# An antibody Fv against 3-ketoacyl-ACP reductase

The surface covered by this antibody, on a 3-ketoacyl-ACP reductase from Pseudomonadota, comprised a β-strand, the loop leading into it and hydrophobic side chains from nearby helices. All structures and binding effects described here came from prediction, not measurement.

Target sequence: MTRAAVPLLREGAAIVNVASDTALWGAPRLMAYVASKGAVIAMTRSMARELGEKRIRINAIAPGLTRVEATEYVPAERHQLYENGRALSGAQQPEDVTGSVVWLLSDLSRFITGQLIPVNGGFVFN

Starting antibody: VH: QVQLVESGGGVVRPGRSLRLSCAASGFTFSSYDMNWVRQAPGKGLEWVAYISKDGSSKYYRDSVKGRFTISRDDSKNTLYLQMNSLRTEDTAVYYCARYPGGGMIILNGPGIPPVWGLGTTVTVSS VL: DIVMTQSPLSLSVTPGEPASISCRSSQSLQLIPGLDLLDWYLQKPGHSPQLLIYLGSNRASGVPDRFSGSGSGTEYTLKISRVEAEDVGVYYCMQEFYNPDTFGQGTKLEIK

Here is the predicted structure of the unmutated complex.
Amino acid sequence: MTRAAVPLLREGAAIVNVASDTALWGAPRLMAYVASKGAVIAMTRSMARELGEKRIRINAIAPGLTRVEATEYVPAERHQLYENGRALSGAQQPEDVTGSVVWLLSDLSRFITGQLIPVNGGFVFN
Amino acid sequence: QVQLVESGGGVVRPGRSLRLSCAASGFTFSSYDMNWVRQAPGKGLEWVAYISKDGSSKYYRDSVKGRFTISRDDSKNTLYLQMNSLRTEDTAVYYCARYPGGGMIILNGPGIPPVWGLGTTVTVSS
Amino acid sequence: DIVMTQSPLSLSVTPGEPASISCRSSQSLQLIPGLDLLDWYLQKPGHSPQLLIYLGSNRASGVPDRFSGSGSGTEYTLKISRVEAEDVGVYYCMQEFYNPDTFGQGTKLEIK
């Protein structure tokens, strides 16, 4: 018998999967990374259907290259490619991404599930 | 400089009231669910109360229900715990916390880091 | 409320040796295969709790790779492959599946 559990008792359970915009524009010399992030996008869609019965939402974001400690090793020419190619030109900061995550985890997005949202200042479109 | 700072603790007799405050800085306070967690001397962590980001949902552990009230003032970036009818078993260090529980799930990327205050001490004794 | 039961409640370990802490929940914490809503925290003496492992097996930022989490359903394990002096403190599992969130009783790790 599996009818006893209420899976989540808090308001608006939601999941955000972190993909990458490299899977959208096809970043060269990153084929394994691109493939893994493409899988994240596909899994998000499948999980949305499975979780829908429980009223749990799952969406993916595809961030662009973000200026943080973990990306300092990325070559300057890749940083420049992004910074010059965005509709909202310049470097992407962590706070440029966190708002979208919080929004997708909130009731303000309560009818959005299975979707991919690029968060990259308009570097590439979906 | 994401930070939570609790205040309002003290020594009081049983049956009295105290109001705890938690000042938040370095993040968008109104976007996050918040919690109070306590730790009696020499004991483990014990969740006390929860408030949703919009203030519409509040939950309490059974032993404090009817005596404690959680609230928030987003214009002041402050979380509150009104503690009435205090008992000796309420003696503890009280932490305010922003942690990723309660249905806010992030996959394949860095989560939203939990933030805990340093705590404020409440002592209830005759 | 979901009851979280830790074992052992106290652990004394020689530096360099492994340690293992188990956590059992009164109900399944598995949302879907591969996604368990269980976290591990360390509270060092005199400090607030710090996240070690989230969602069963994911290491938090800055946490050394000697820490690992495993398990699914109702049984979970935190392992430290080689205990160091800085690992002293109280370890808690916490479930985030059901309201209210609940903690295990804590496991005190000491150096022998």
């Amino acid at each position: 018998m599996t009818r006893a559990a209420v899976p989540l008792l808090r308001e608006g359970a939601a999941i955000v999967n972190v993909a990458s915009d490299t899977a959208l524009w096809g970043a060269p010399r990153l084929m394994a990374y691109v493939a893994s992030k493409g899988a994240v996008i596909a899994m998000t869609r499948s999980m949305a259907r499975e979780l829908g019965e429980k009223r749990i939402r799952i969406n993916a974001i595809a961030p662009g290259l973000t200026r943080v400690e973990a990306t300092e090793y990325v070559p300057a020419e890749r940083h420049q490619l992004y910074e010059n190619g965005r509709a909202l030109s310049g470097a992407q900061q962590p706070e440029d991404v966190t708002g979208s995550v919080v929004w997708l985890l909130s009731d303000l997005s309560r009818f959005i599930t299975g979707q991919l949202i690029p968060v990259n200042g308009g570097f590439v479109f979906n | 400089q994401v930070q939570l700072v609790e205040s309002g603790g003290g020594v009081v007799r049983p049956g009295r009231s105290l109001r705890l405050s938690c000042a938040a800085s370095g993040f968008t306070f109104s976007s996050y669910d918040m919690n109070w967690v306590r730790q009696a001397p020499g004991k483990g962590l014990e969740w006390v109360a929860y408030i949703s980001k919009d203030g519409s949902s509040k939950y309490y552990r059974d032993s404090v229900k009817g005596r404690f009230t959680i609230s928030r003032d987003d214009s002041k970036n402050t979380l509150y715990l009104q503690m009435n009818s205090l008992r000796t078993e309420d003696t503890a260090v009280y932490y305010c916390a922003r942690y990723p529980g309660g249905g806010m799930i992030i996959l394949n990327g860095p989560g939203i880091p939990p933030v805990w205050g340093l705590g404020t001490t409440v002592t209830v004794s005759s | 409320d979901i009851v979280m039961t830790q074992s052992p409640l106290s652990l004394s370990v020689t530096p360099g040796e492994p340690a293992s802490i188990s956590c059992r929940s009164s109900q399944s914490l598995q949302l879907i295969p591969g996604l368990d809503l269980l976290d591990w925290y360390l509270q060092k003496p005199g400090h607030s709790p710090q996240l070690l492992i989230y969602l069963g097996s994911n290491r938090a930022s800055g946490v050394p790779d000697r820490f690992s989490g495993s398990g699914s359903g109702t049984e979970y394990t935190l392992k430290i492959s080689r205990v160091e002096a800085e690992d002293v403190g109280v370890y808690y599992c916490m479930q985030e599946f059901y309201n209210p969130d609940t903690f295990g009783q804590g496991t005190k790790l000491e150096i022998k």

Binder residues are marked HC (heavy chain) or LC (light chain), and unmarked residues belong to the target. Numbering is sequential along each chain and follows no antibody scheme.

At the outset, CDR-H3 lay along the strand, with HC G103, HC I105 and HC L107 forming backbone hydrogen bonds to A14, V16 and V18. CDR-L1 rested against M47, L51 and I56, while CDR-L3 met the loop around L8 and R10. Each step was made on the best design so far.

## The loop around R10

Step 1 changed D to E at HC position 33, which raised affinity in silico. The aspartate, in CDR-H1, had no consistent partner, whereas the glutamate just reached R10. Its extra methylene probably brought the negative charge nearer the arginine. The change was kept.

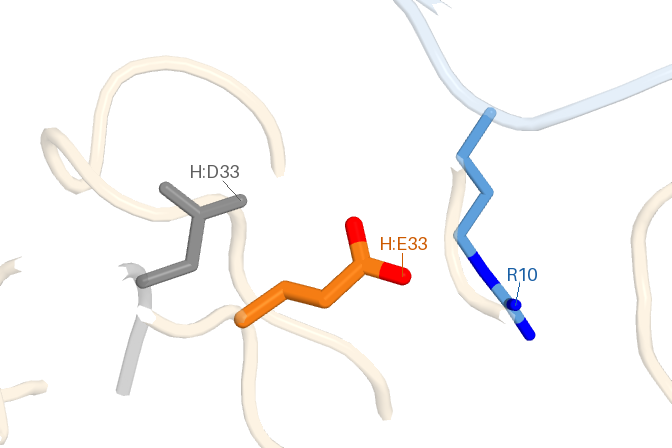
D to E at HC position 33 beside R10, with the old side chain gray, the new one orange and the target blue. These views use one predicted model apiece and draw its polar contacts as dashes; the text follows the consensus of the predictions, so the two can differ.

Step 2 combined F to L at LC position 97 with N to L at LC position 99, a predicted gain for binding. In the best design so far, both old residues had only grazed the loop. Now LC L97 settled against L9, while LC L99 lay against L8 and R10 and formed a backbone hydrogen bond with L8. A closer nonpolar fit may have outweighed a new approach of like charges, HC D54 and the target's D107. Both changes were carried forward, their separate contributions unknown.

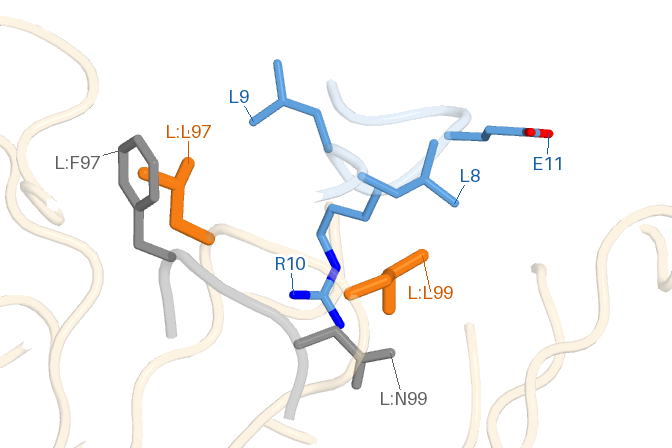
F to L at LC position 97 and N to L at LC position 99, with L8, L9, R10 and E11.

Step 3 paired K to N at HC position 53 with L to D at LC position 99, and predicted affinity was compromised. In CDR-H2, HC K53 had hydrogen-bonded to the backbone of the target's L105, but the asparagine merely brushed S106. LC D99 kept the backbone bond and gained a salt bridge to R10, yet stopped packing against L8. The new ion pair apparently did not repay the losses, though neither change could be blamed alone. Both were dropped.

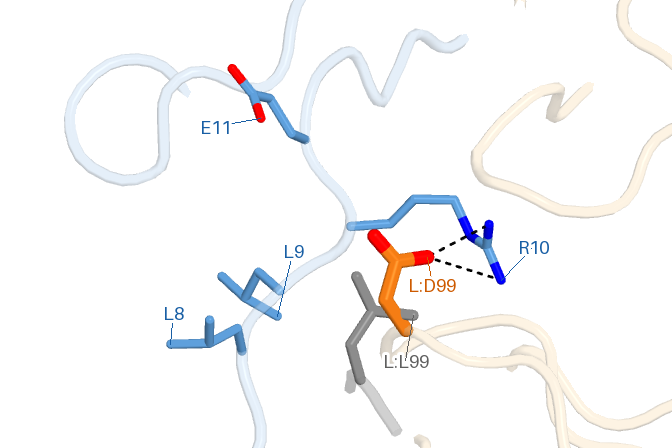
L to D at LC position 99, with L8, L9, R10 and E11.

## The rim at CDR-L1 and CDR-H1

Once Q to E at LC position 30 was introduced in step 4, the antibody was predicted to bind about as before. Neither side chain held a contact with the target. Elsewhere, the HC K53 hydrogen bond and the packing of LC L99 against L8 disappeared, but so did the potentially repulsive approach of HC D54 to D107. The change was not kept.

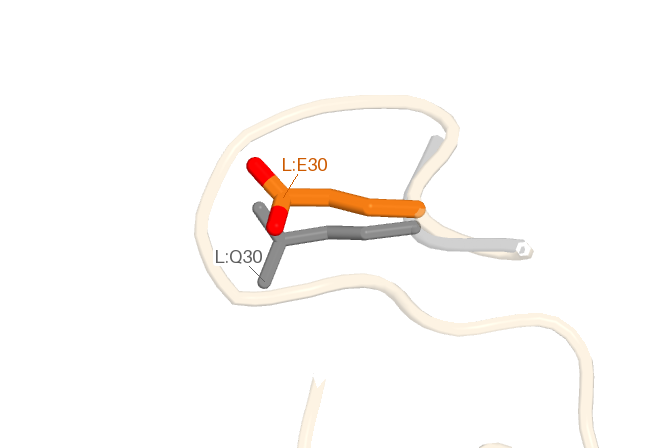
Q to E at LC position 30, with no target residue near enough to draw.

With S to D at HC position 31 in place, step 5 engaged the modelled target about as well as the best design so far. The serine had no steady partner and the aspartate only skimmed V102, a nonpolar residue with little to offer a carboxylate. Serine stayed.

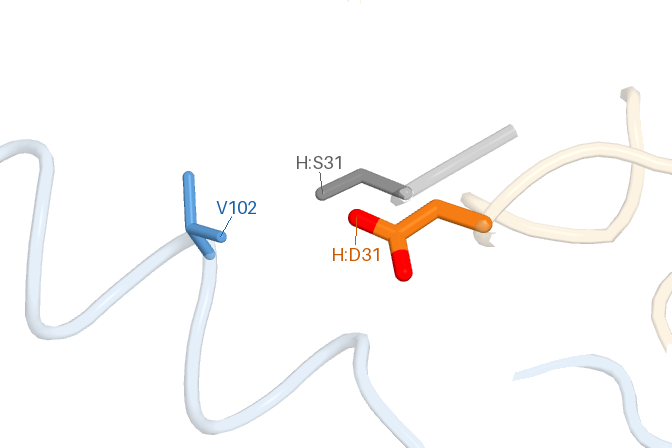
S to D at HC position 31, beside V102.

## The strand from A14 to V18

Where G to V was made at HC position 109, in step 6, computed affinity slipped. This CDR-H3 glycine had scarcely met V18, and valine packed against it, so the contacts did not explain the loss. The loop may have needed a backbone shape that comes more easily to glycine. The valine was discarded.

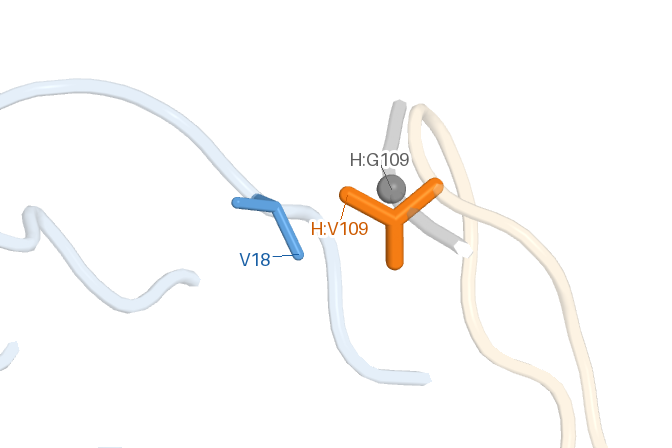
G to V at HC position 109, beside V18.

Step 7, L to Q at HC position 107, lowered affinity sharply in silico. Glutamine preserved the backbone bonds to V16 and V18 and the contact with N17, but lost leucine's packing against I15. Hydrogen bonds from HC N108 to N17 and from HC K53 to the target's L105 also vanished. A polar amide seemed a poor substitute beside the hydrophobic I15, even with the strand pairing intact. Leucine was retained.

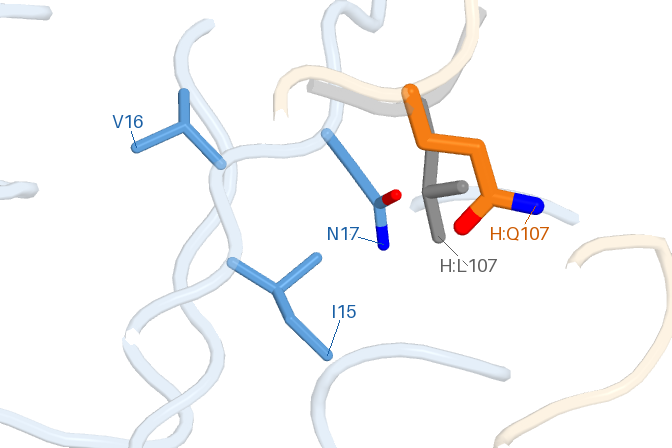
L to Q at HC position 107, with I15, V16 and N17.

Step 8 changed L to Y at both LC position 35 and LC position 99, a large predicted loss for binding. In CDR-L1, a glancing contact between LC L35 and I15 gave way to tyrosine packing against M47. LC Y99 kept its backbone bond and its contact with R10 but no longer packed against L8, and LC L31 parted from I56. Either ring might have been too bulky for its site. Neither was kept.

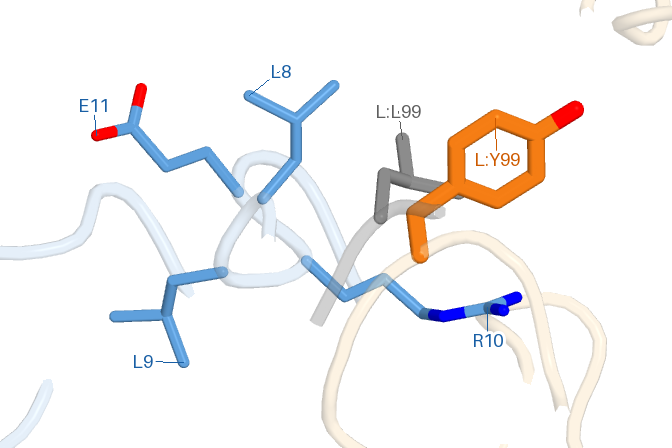
L to Y at LC position 99, with L8, L9, R10 and E11.

For step 9, L to W at LC position 35, predicted affinity was severely compromised. Tryptophan pressed against both I15 and M47, more contact than leucine had made, but the HC K53 hydrogen bond and the packing of LC L99 against L8 were lost. Those same losses had been tolerated in step 4, so the contacts gave no full explanation. Crowding by the large ring was one possibility. Leucine stayed.

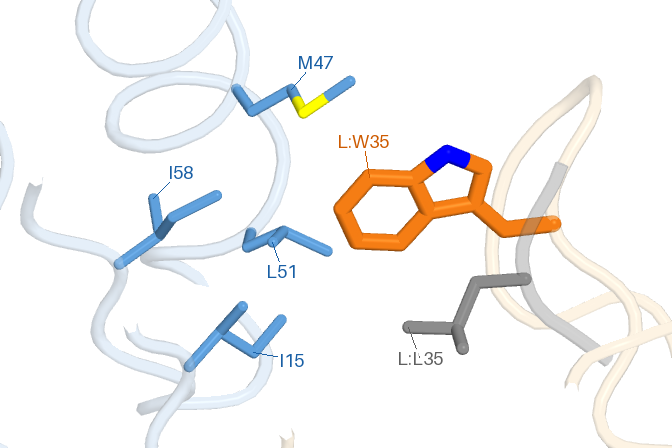
L to W at LC position 35, with I15, M47, L51 and I58.

Once step 10 introduced I to W at HC position 105 and G to Y at HC position 109, the antibody was predicted to bind more tightly. Tryptophan kept isoleucine's backbone bonds to A14 and V16 and extended its packing from I15 to A13 and R10. Tyrosine lay against V18, which glycine had hardly reached. The added coverage apparently outweighed losing the HC K53 hydrogen bond and the packing of LC L99 against L8, although this step alone could not divide the credit. Both changes were carried forward.

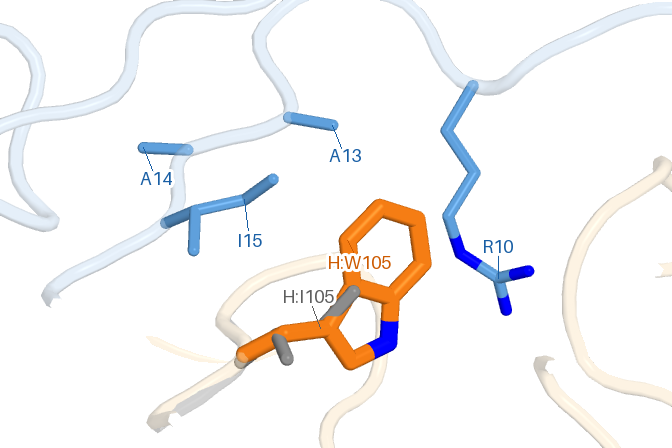
I to W at HC position 105, with R10, A13, A14 and I15.

## CDR-L2

With G to A at LC position 56, in step 11, modelled binding roughly matched that of the best design so far. Neither residue made lasting contact with the target, so the added methyl group presumably had nothing to act on. Glycine was retained.

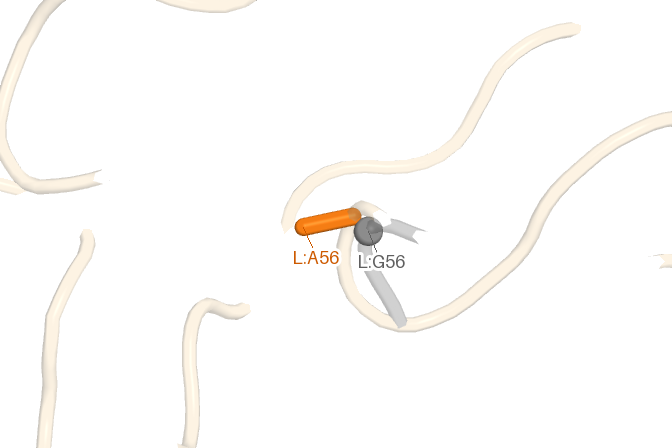
G to A at LC position 56, with no target residue near enough to draw.

## CDR-H3 and CDR-L3 along the loop and strand

Where W to L was made at HC position 105, in step 12, predicted affinity fell steeply. Leucine maintained both backbone bonds and the packing against I15 but gave up R10 and A13. Hydrophobic character alone seemed insufficient without the breadth of the indole ring. Tryptophan stayed.

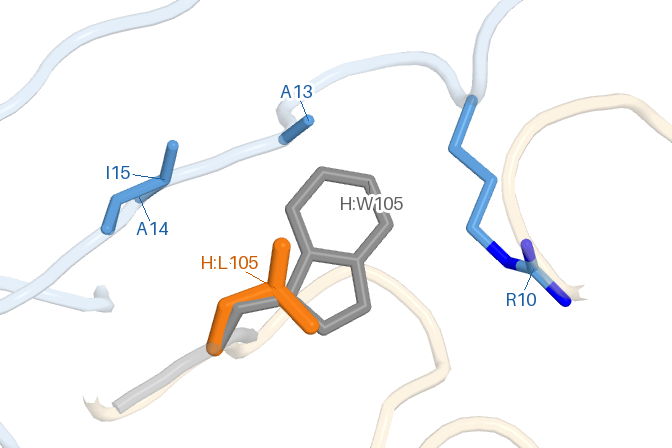
W to L at HC position 105, with R10, A13, A14 and I15.

Step 13, W to I at HC position 105, greatly lowered affinity in silico. Isoleucine likewise held the strand but lost R10 and A13, and a new backbone hydrogen bond between LC L97 and R10 did not compensate. Because HC Y109 was still present, this comparison isolated tryptophan as a favorable part of step 10, and it was kept.

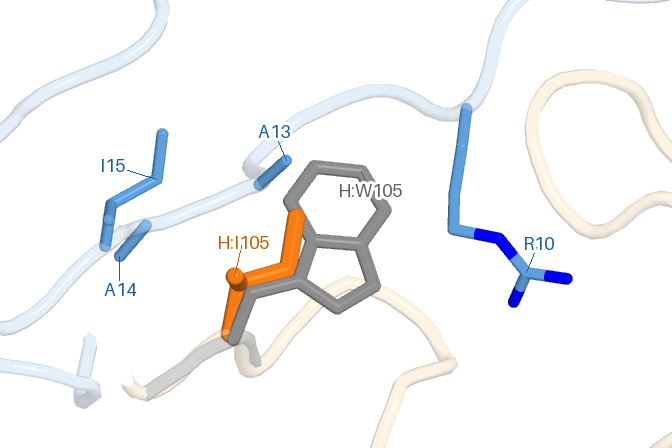
W to I at HC position 105, with R10, A13, A14 and I15.

Step 14, Y to A at LC position 98, was close to a non-event for predicted binding. Tyrosine had covered P7, L8 and L9, whereas alanine reached only P7. LC I2 lost P7 and LC L97 lost L9, while LC L99 regained its packing against L8. That recovery may have offset some of the loss, but the contacts did not fully explain the tolerance. The change was not adopted.

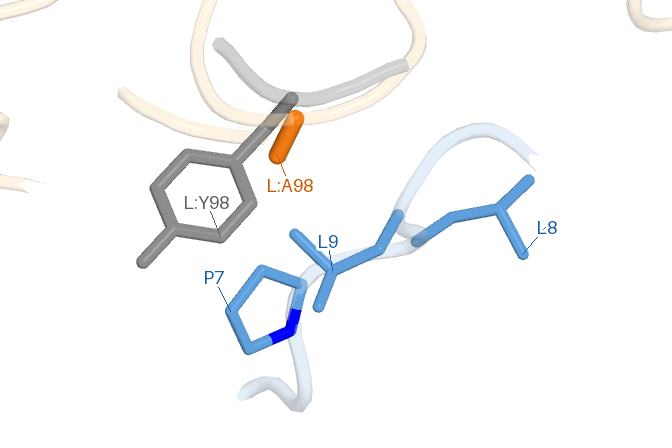
Y to A at LC position 98, with P7, L8 and L9.

For step 15, Y to G at HC position 109, predicted affinity improved. Packing against V18 dwindled to a light touch, so contact again failed to track the outcome. Glycine had now outperformed both valine and tyrosine, suggesting that backbone freedom or lack of bulk mattered more here than covering V18. The change was kept.

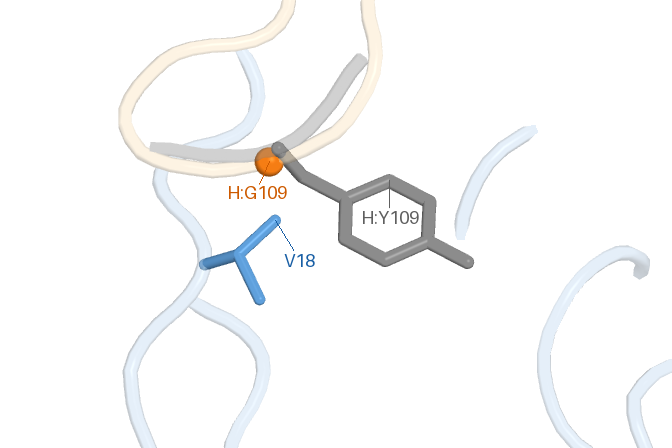
Y to G at HC position 109, beside V18.

## The whole interface

Step 15 gave the best design overall, with a confidently modelled interface and far better predicted binding than the start. It carried D to E at HC position 33, I to W at HC position 105, F to L at LC position 97 and N to L at LC position 99.

Final antibody: VH: QVQLVESGGGVVRPGRSLRLSCAASGFTFSSYEMNWVRQAPGKGLEWVAYISKDGSSKYYRDSVKGRFTISRDDSKNTLYLQMNSLRTEDTAVYYCARYPGGGMWILNGPGIPPVWGLGTTVTVSS VL: DIVMTQSPLSLSVTPGEPASISCRSSQSLQLIPGLDLLDWYLQKPGHSPQLLIYLGSNRASGVPDRFSGSGSGTEYTLKISRVEAEDVGVYYCMQELYLPDTFGQGTKLEIK

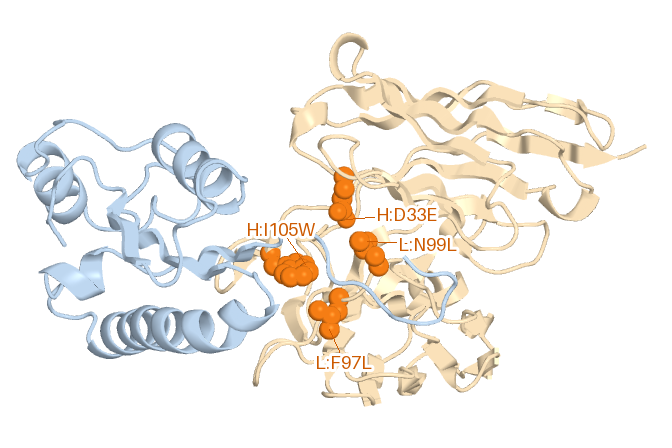
The final complex, with the target pale blue, the binder pale orange and side chains that differ from the start as orange spheres.

The predictions favored a CDR-H3 paired with the target strand, bearing a broad aromatic side chain at HC 105 over A13 and I15, a nonpolar leucine at HC 107 and glycine at HC 109. At the target loop they favored leucines at LC 97 and LC 99, tested together, and glutamate at HC 33, which joined LC D101 in salt-bridging R10 in the final model. Hydrophobic HC M104, HC I106, LC L31 and LC I32 covered the helices but were never varied.

The models disfavored aromatic bulk at LC 35, a polar amide at HC 107, smaller aliphatic residues at HC 105 and added bulk at HC 109. Changes at the rim, where side chains had little or no target contact, brought no predicted benefit.